# Fitting an antibody Fv to a DUF2190 family protein

A surface rich in loops and polar groups poses a chemical problem for any binder. Its charges, amides and exposed backbone are well served by water, and a partner that displaces that water must offer hydrogen bonds or close packing in return. The site considered here, on a DUF2190 family protein from Moraxellaceae, combines such loops with stretches of strand.

Target sequence: MANTTKSAIVAVTMLAMSELIGNRFVSAKGKQATADDPIFGIVPVDAKQGESVAVEILGVGIVESGGAIERGDKVGSDAQGCAVKSETGQFIALSSASGANEPVKVLLR

Starting Fv: VH: QVQLKESGPGLVAPSQSLSITCTVSGLSLDKSQENWVRQPPGKGLEWLGMIYVNGTTLYNSTLKSRLSISKDNSKSQIFLKMNSLQTIDDARYYCVRTIVSTGQEAYWGQGTLVTVSA VL: QAVVTQESALTTSPGETVTLTCRSSTGAVTTGHWPNWVQEKPDHLFTGLIGATSNRNPGVPARFSGSLIGDKAALTITGAQTEDEAIYFCALRYSGQWVFGGGTKLTVL

Modelled complex:
């Protein structure tokens, strides 16, 4: 699962409405996604409030895990914008994580 | 019961390379993230980099060009290599294991002192 | 690059409650920054205390607790003991790295 496995096809610019931690989900409100948020995309780099940041919205992105994930799991956001297994998750994991704080490939559609 | 022990060269000449080995007992490397941290004499802590369970590495951006981290799961060893040492690299070097499945429990080695001098 | 700031020194007495803080230059410290606390004692003995904001490492005395207070991560020692005299570091996680604070020297008199 090297760093060459990322393949975002579309990214859009968004104004960060709060601090954003990179490799995490972001909401359409421009804030780090939480468990209840519809996910807009993946922010690949850290951003301060007020900065413009590219957000990956389609393709394959890298997201920090919030817990154990298996390839093929549906994933959504946890409270920190990390990827977690979720029965109602918007996305599909394309790689695995043994616990929190690991990079996971996620298919954005 | 988780124990980490760093083994390094002690004294290194300027412009030479540093190699440090961390040997871990008590738990396999396939469940944890492994970090390298240093503390210059009389100063605070600086994170150098880490290696994930799957072998992917991440480095302190200011040092990235000089660092290489690897591991050998069969020997329970983690390796740090740093190139082009200068006296500002004098420090005690630590390996730090973080258990990712239990909320980031961190276990520190005793550290190994590295001095860069002619 | 983010800067993590701690009090340089604090003094307390045995039996007192003392709180050490950890501030991020990028904004409020959140659970998403995964605040960690580590204790340094002579000679260069480091012990992990708290992970993921509030999770005490096994064997760490119950008088140590971690939390978020206002915009900062906090380490609280309830009923300080003379053996708690040490340097305490916090670390925060960003997408590209872990960043340590400068450490707080706690004196117990």
């Amino acid at each position: 699962m090297a760093n060459t496995t990322k393949s975002a096809i579309v990214a859009v610019t968004m104004l960060a409405m709060s601090e954003l931690i990179g490799n995490r989900f972001v909401s359409a409100k421009g804030k780090q996604a939480t468990a209840d948020d519809p996910i807009f995309g993946i922010v690949p780099v850290d951003a301060k409030q007020g900065e413009s940041v590219a957000v990956e919205i389609l393709g394959v992105g890298i997201v920090e895990s919030g817990g154990a994930i298996e390839r093929g799991d549906k994933v959504g956001s946890d409270a920190q914008g990390c990827a977690v297994k979720s029965e109602t998750g918007q996305f599909i994991a394309l790689s695995s994580a043994s616990g929190a704080n690991e990079p996971v490939k996620v298919l954005l559609r | 019961q988780v124990q980490l022990k760093e083994s390094g060269p002690g004294l290194v000449a300027p412009s030479q390379s540093l190699s440090i080995t961390c040997t871990v007992s008590g738990l396999s490397l396939d469940k944890s993230q492994e970090n390298w941290v240093r503390q210059p004499p009389g100063k605070g802590l600086e994170w150098l980099g880490m290696i994930y369970v799957n072998g992917t590495t991440l480095y302190n951006s200011t040092l990235k060009s000089r660092l290489s981290i690897s591991k050998d799961n069969s020997k329970s060893q983690i390796f740090l290599k740093m190139n082009s040492l200068q006296t500002i690299d004098d420090a005690r070097y630590y390996c730090v294991r973080t258990i990712v499945s239990t909320g980031q429990e961190a276990y520190w080695g005793q550290g190994t002192l590295v001095t860069v001098s002619a | 690059q983010a800067v993590v700031t701690q009090e340089s020194a604090l003094t307390t007495s045995p039996g007192e409650t003392v709180t050490l803080t950890c501030r991020s230059s990028t904004g409020a410290v959140t659970t998403g920054h995964w605040p960690n606390w580590v204790q340094e004692k002579p000679d260069h003995l480091f012990t992990g205390l708290i992970g993921a904001t509030s999770n005490r490492n096994p064997g760490v005395p119950a008088r140590f607790s971690g939390s978020l207070i206002g915009d900062k991560a906090a380490l609280t020692i309830t009923g300080a003991q003379t053996e708690d005299e040490a340097i305490y570091f916090c670390a925060l996680r960003y997408s590209g790295q872990w960043v340590f604070g400068g450490g707080t020297k706690l004196t117990v008199l």

All structures and outcomes are computed, so statements about binding describe modelled interfaces that no experiment has tested. Residues are numbered sequentially along each chain, without an antibody numbering scheme. Binder residues are marked heavy or light, and all others belong to the target. Each mutant is made from, and compared with, the best design so far, called the template.

## Light Y94L

Light Tyr94, in CDR-L3, only grazes Glu19, Ile21 and Asp46. In the prediction, Y94L seems to diminish affinity sharply, and the template stays. The mutant cannot be placed reliably on the target. Such slight contacts hardly explain the loss, so the aromatic ring may instead support the shape of its loop.

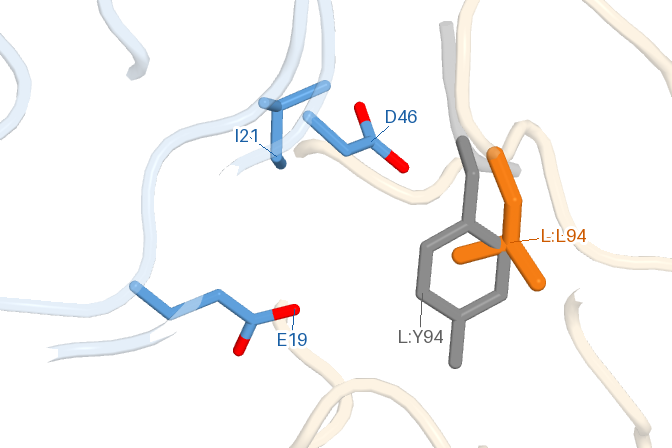
Light Y94L near target Glu19, Ile21 and Asp46, with the old side chain gray, the new one orange and the target's residues blue. Here and below, any dashes link polar atoms that lie close in one sampled model; only those that persist from model to model count as bonds in the text.

## Heavy V100Q

Heavy Val100, in CDR-H3, rests against Gly99. Incorporating V100Q is predicted to reduce affinity, so valine is kept. The glutamine lies against Ala100 and Asn101, while light Ser95 trades its backbone hydrogen bond to Asp46 for a bond to the Gly22 backbone. The new amide finds no hydrogen-bond partner on the target and may be poorly repaid for leaving water.

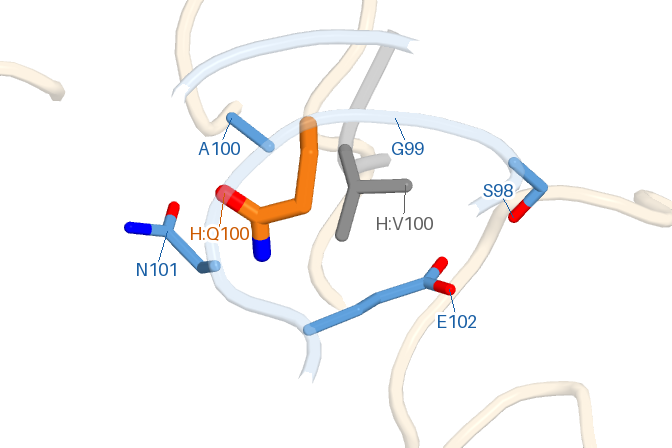
Heavy V100Q beside target Gly99, Ala100 and Asn101.

## Light S95F

Light Ser95, in CDR-L3, sits against Gly22 and hydrogen-bonds to Asp46 through both backbone and side chain. Variant S95F is classed by prediction as strongly affinity-lowering and is discarded. No dependable binding arrangement emerges. Phenylalanine removes the hydroxyl and probably demands more room than this polar niche offers.

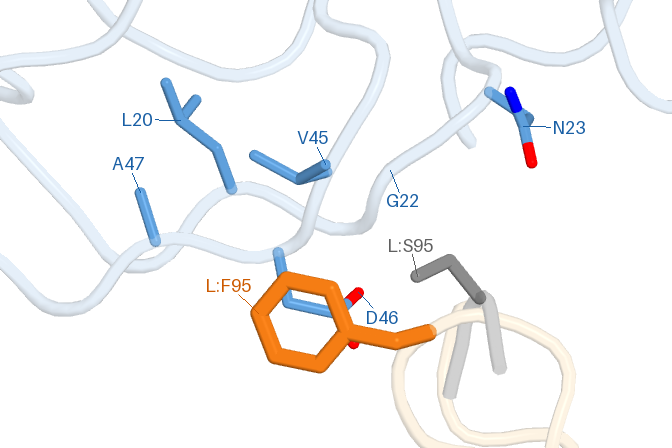
Light S95F laid onto the template's pose, near target Gly22, Asn23 and Asp46.

## Heavy Y52P

Heavy Tyr52, in CDR-H2, lies across Glu102 and Pro103. With Y52P, the template is predicted to be outperformed, and the mutant takes its place. Proline still touches Glu102. Heavy Gln33 now also contacts and hydrogen-bonds to that glutamate, and heavy Asn54 bonds to the Ser96 backbone. A smaller, more rigid residue plausibly lets these polar neighbours reach their partners.

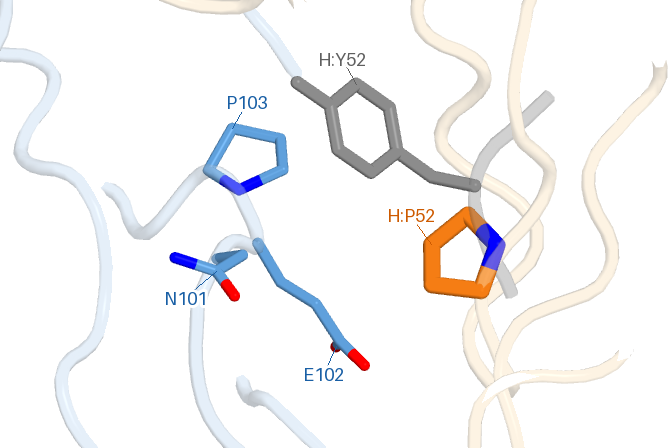
Heavy Y52P next to target Asn101, Glu102 and Pro103.

## Light T26Y + G32L

In CDR-L1, light Thr26 hydrogen-bonds to Glu19, and the backbone of light Gly32 bonds to Arg24. The modelled interaction of T26Y + G32L loses strength against the template, so the pair is dropped. The tyrosine gives up Glu19 to lie against Asp46 and Lys48. The leucine keeps the Arg24 bond and touches Gln80, while light Ser95 exchanges its Asn23 bond for further bonding to Asp46. Losing Glu19 may be costly, but this comparison cannot separate the mutations.

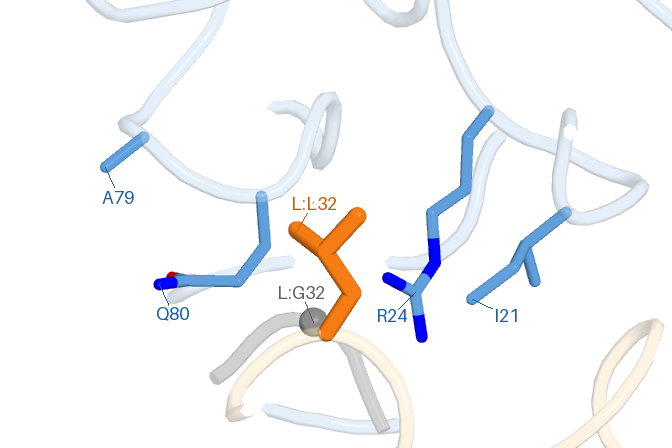
Light G32L, one mutation of the pair, near target Arg24, Ala79 and Gln80.

## Heavy T56P + light Y94L

Heavy Thr56, in CDR-H2, contacts Thr4 and Pro103, while light Tyr94 brushes Glu19, Ile21, Asp46 and Glu64. Together the mutations seem to diminish predicted affinity greatly, and neither is retained. The proline keeps only Pro103 and the leucine merely skims Asp46. Some new hydrogen bonds appear, but heavy Asn54 loses Ser96 and light Ser95 loses Gly22 and Asn23. Y94L was damaging alone and may account for much of this, leaving the effect of T56P unknown.

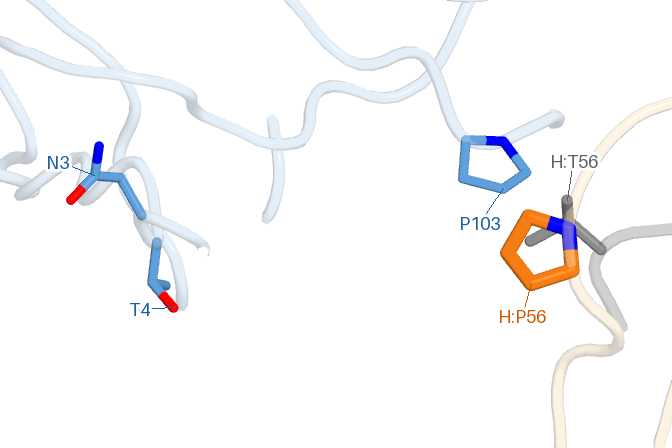
Heavy T56P near target Asn3, Thr4 and Pro103.

## Light Y94A

Alanine removes the ring of light Tyr94, which lies at the fringe of Glu19, Ile21, Asp46 and Glu64. Incorporating Y94A is expected to reduce affinity severely, so the template stands. The alanine faintly touches Ile21 and Asp46. Next door, light Ser95 rearranges, finding other bonds to Gly22 and Asp46 but losing its Gly22 packing, its Asn23 bond and its backbone bond to Asp46. This supports the inference that tyrosine helps position its neighbour.

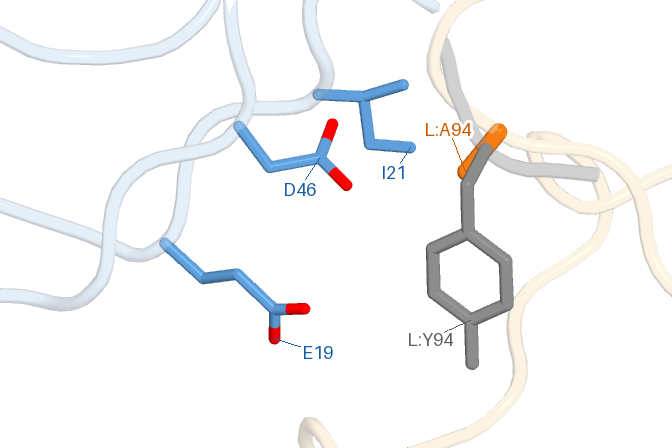
Light Y94A near target Glu19, Ile21 and Asp46.

## Heavy L58R

Heavy Leu58, at the edge of CDR-H2, makes a nonpolar contact with Pro103. Variant L58R is computed to be strongly affinity-lowering and is set aside. Its position on the target is uncertain. A proline ring offers nothing to compensate a charge, which probably makes it a poor partner for arginine.

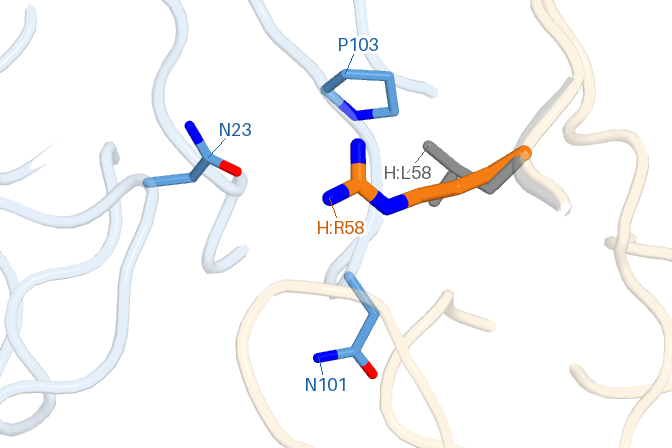
Heavy L58R laid onto the template's pose, near target Asn23, Asn101 and Pro103.

## Heavy V53L + light S95V

Heavy Val53, in CDR-H2, touches Ser98. Light Ser95 lies against Gly22 and bonds to Asn23 and, through its backbone, Asp46. If both mutations go ahead, the template is predicted to be much the better binder, so it remains. The mutant yields no trustworthy complex. Valine, like phenylalanine, lacks the hydroxyl of light Ser95, a plausible common cause, although V53L may contribute.

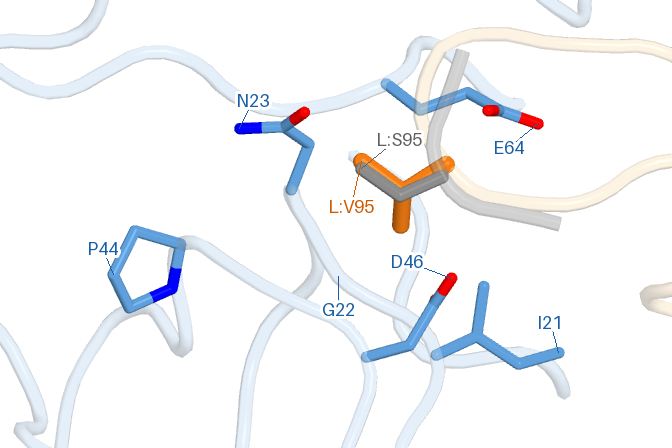
Light S95V laid onto the template's pose, near target Gly22, Asn23 and Asp46.

## Light H33N

Light His33, in CDR-L1, hydrogen-bonds to Glu19 and leans on Ile21. The predicted interaction of the H33N variant is weaker than the template's, and histidine stays. Asparagine loses the Glu19 bond and scarcely reaches Ile21. Its amide can donate hydrogen bonds, but is apparently too short to do so here.

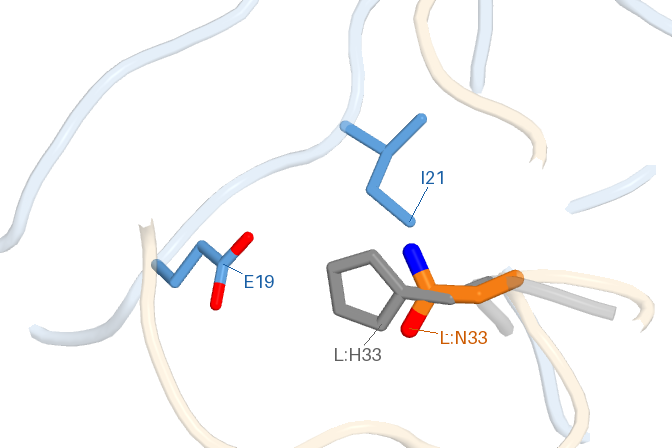
Light H33N beside target Glu19 and Ile21.

## Light W98E

Light Trp98, in CDR-L3, has only a glancing contact with Asn101. W98E seems to diminish modelled affinity drastically and is not adopted. The glutamate makes no lasting target contact. Elsewhere, light Arg93 loses its salt bridge to Glu64, and heavy Gln33 and heavy Leu58 lose their packing against Glu102 and Pro103. Effects on both chains suggest that tryptophan supports the binding surface from beneath.

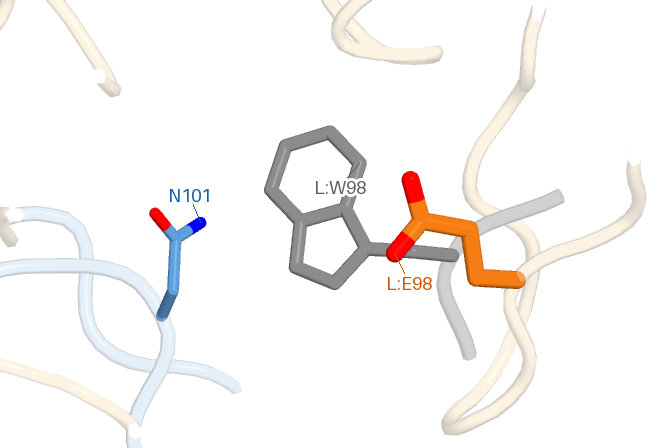
Light W98E near target Asn101.

## Light G32H

Light Gly32 holds Arg24 through its backbone alone. Incorporating G32H is predicted to reduce affinity, leaving the template unchanged. Histidine preserves that bond, touches Gln32 and Gln80, and bonds to the Ala79 backbone. However, light Trp34 shifts from Asn101 to Gln80, and heavy Thr56 loses Pro103. The local gains may come at the expense of the wider fit.

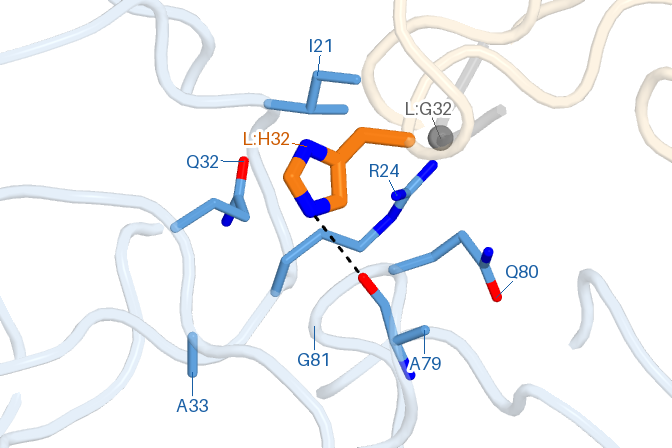
Light G32H among target Arg24, Gln32, Ala79 and Gln80.

## Light G32L + W34R

Light Gly32 bonds to Arg24, and nearby light Trp34 covers Ala100 and Asn101. Variant G32L + W34R is classed by prediction as affinity-enhancing and becomes the template. The leucine retains the backbone bond and adds packing against Gln32 and Gln80.

The contacts otherwise explain the gain poorly. The new arginine and light Arg93 both lie near the like-charged Arg24, while heavy Gln33 and light His33 lose packing against Glu102 and Ile21. Both earlier mutants that enlarged light position 32 kept light Trp34, so removing that ring may make room, but neither mutation can be credited alone.

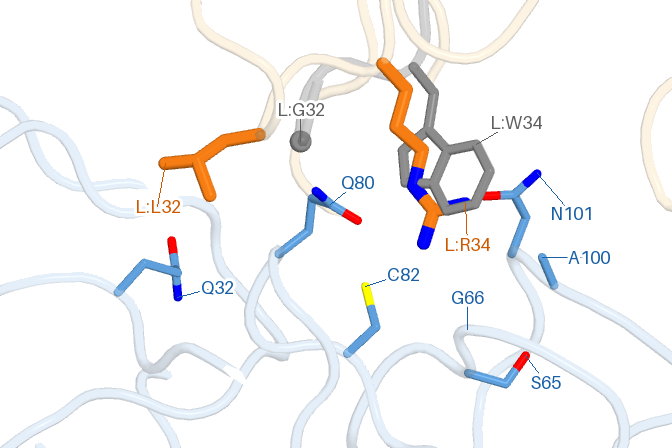
Light G32L + W34R near target Gln32, Gln80, Ala100 and Asn101.

## Light H33Y

Light His33 now engages the target through its hydrogen bond to Glu19. If H33Y goes ahead, the template is expected to be the better binder by far, so histidine is kept. Tyrosine also bonds to Glu19 and adds packing against Ile21, and light Arg93 moves away from Arg24. These apparently benign changes do not explain the loss. Taken with H33N, they suggest a need for histidine's particular size and geometry.

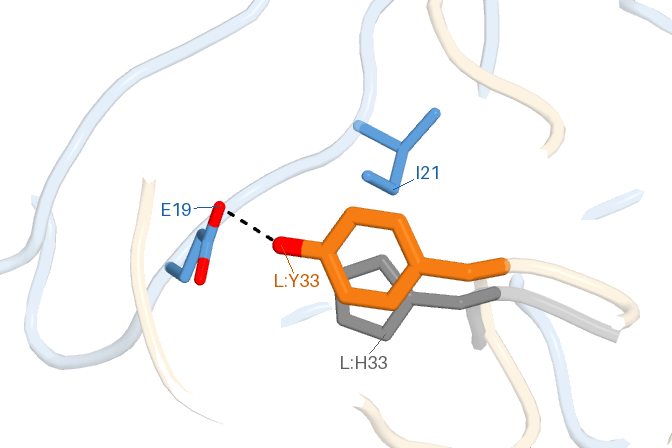
Light H33Y beside target Glu19 and Ile21.

## Heavy V100H + light R34N

Heavy Val100 just skims Ser98, and light Arg34 lies close to Arg24. The computed interaction of this mutant loses much of the template's strength, and both residues are retained. No convincing complex is found. Although asparagine removes a potential repulsion, the pair is unfavourable, and either mutation could be responsible.

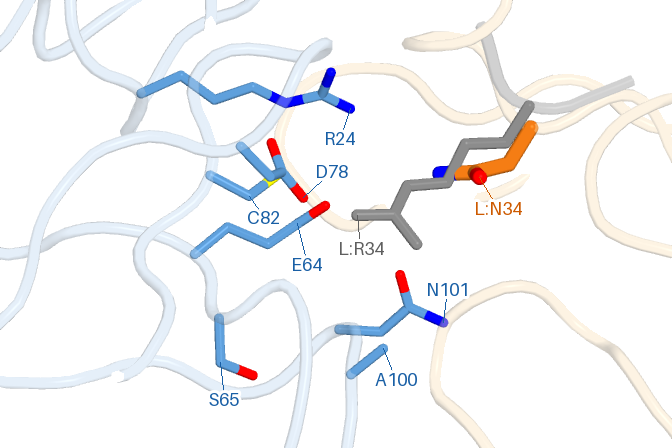
Light R34N laid onto the template's pose, near target Arg24, Glu64 and Asn101.

## Light G27S

Light Gly27, in CDR-L1, makes marginal contact with Glu19. G27S seems to diminish predicted affinity and is not carried forward. Serine touches and hydrogen-bonds to Glu19, but light Thr26 loses its own bond to that residue. Gains elsewhere, including a bond from light Arg34 to Asn101, do not compensate. The serine may simply displace an existing donor while restricting a flexible backbone.

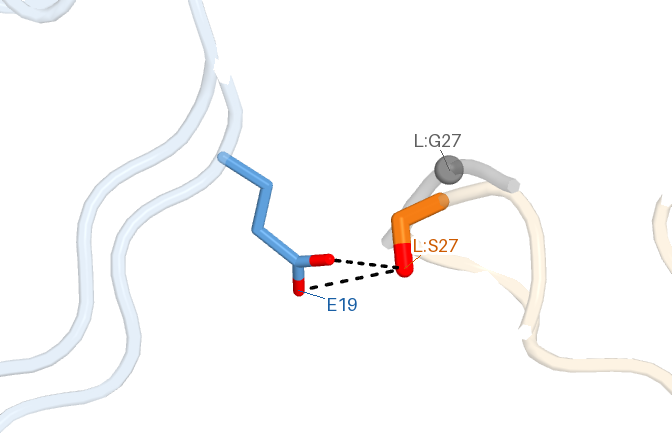
Light G27S beside target Glu19.

## Light G96L

Light Gly96, in CDR-L3, hardly reaches Glu64. Incorporating G96L is predicted to boost affinity, and the mutant becomes the template. Leucine nestles against Asn23, Glu64 and Pro103, and light Arg93 is no longer close to Arg24. The side chain probably fills a vacant space, since even polar residues offer carbon surfaces for packing.

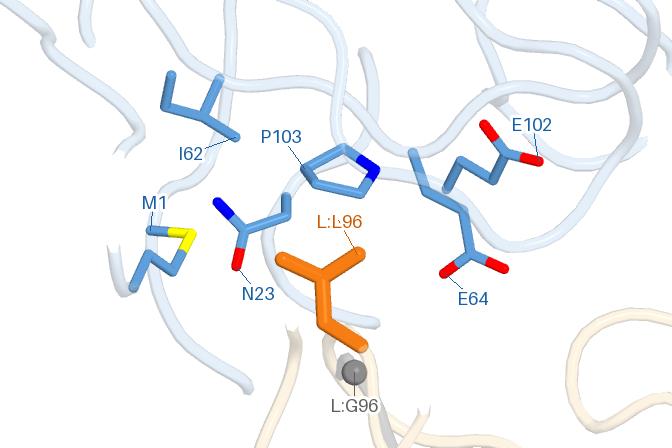
Light G96L among target Asn23, Ile62, Glu64 and Pro103.

## Heavy P52Y + light Y94D

Heavy Pro52 rests against Glu102, and light Tyr94 lightly touches Glu19, Ile21, Asp46 and Glu64. This variant is computed to be strongly affinity-lowering, so the template holds. The mutant has no credible placement. It reverses a favourable mutation, removes a ring that other mutants have missed, and puts a negative charge near acidic target residues. Their separate contributions are unknown.

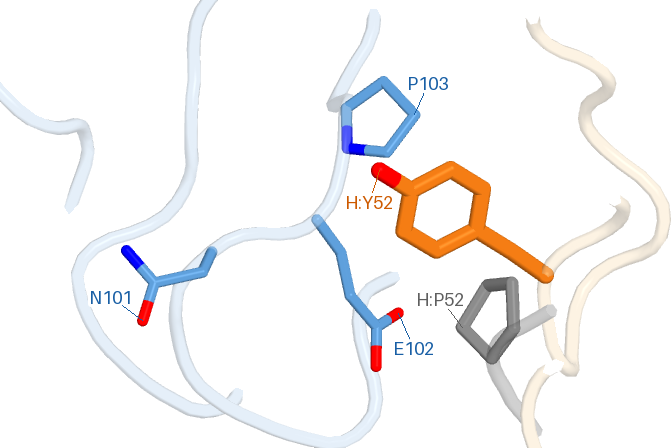
Heavy P52Y near target Asn101, Glu102 and Pro103.

## The resulting design

The best design carries heavy Y52P and light G32L + W34R + G96L. It is predicted to bind far better than the starting Fv, and its interface is modelled with confidence.

Final Fv: VH: QVQLKESGPGLVAPSQSLSITCTVSGLSLDKSQENWVRQPPGKGLEWLGMIPVNGTTLYNSTLKSRLSISKDNSKSQIFLKMNSLQTIDDARYYCVRTIVSTGQEAYWGQGTLVTVSA VL: QAVVTQESALTTSPGETVTLTCRSSTGAVTTLHRPNWVQEKPDHLFTGLIGATSNRNPGVPARFSGSLIGDKAALTITGAQTEDEAIYFCALRYSLQWVFGGGTKLTVL

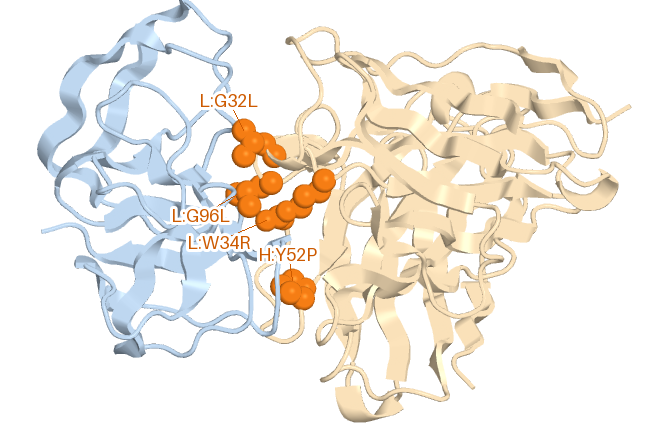
The whole final complex, with the target pale blue, the binder pale orange and side chains that differ from the start shown as orange spheres.

## What the target asks of a binder

The predictions favour compact heavy-chain residues along the target stretch from Ser96 to Pro103. Heavy Pro52 lies against Glu102, while the amides of heavy Gln33 and heavy Asn54 bond to Glu102 and to the backbone of Ala100 and Ser96. Heavy Thr56 and heavy Leu58 cover Pro103, and heavy Val53 and heavy Val100 meet Ser98.

In the light chain, they favour well-placed polar groups: light Thr26 and light His33 for Glu19, light Arg93 for Glu64, and the small hydroxyl-bearing light Ser95 beside Gly22, Asn23 and Asp46. Added nonpolar bulk is favoured at light Leu96, and at light Leu32 in company with light Arg34, which in the final model bonds to Gln80 and Asn101 despite lying near Arg24.

The predictions argue against replacing light Tyr94 or light Trp98, aromatic residues that appear to support the interface while scarcely touching the target. They also disfavour nonpolar residues at light 95, arginine at heavy 58, glutamine at heavy 100, and shorter or longer substitutes for light His33. New contacts that displace established ones, as with light G27S and G32H, are best avoided.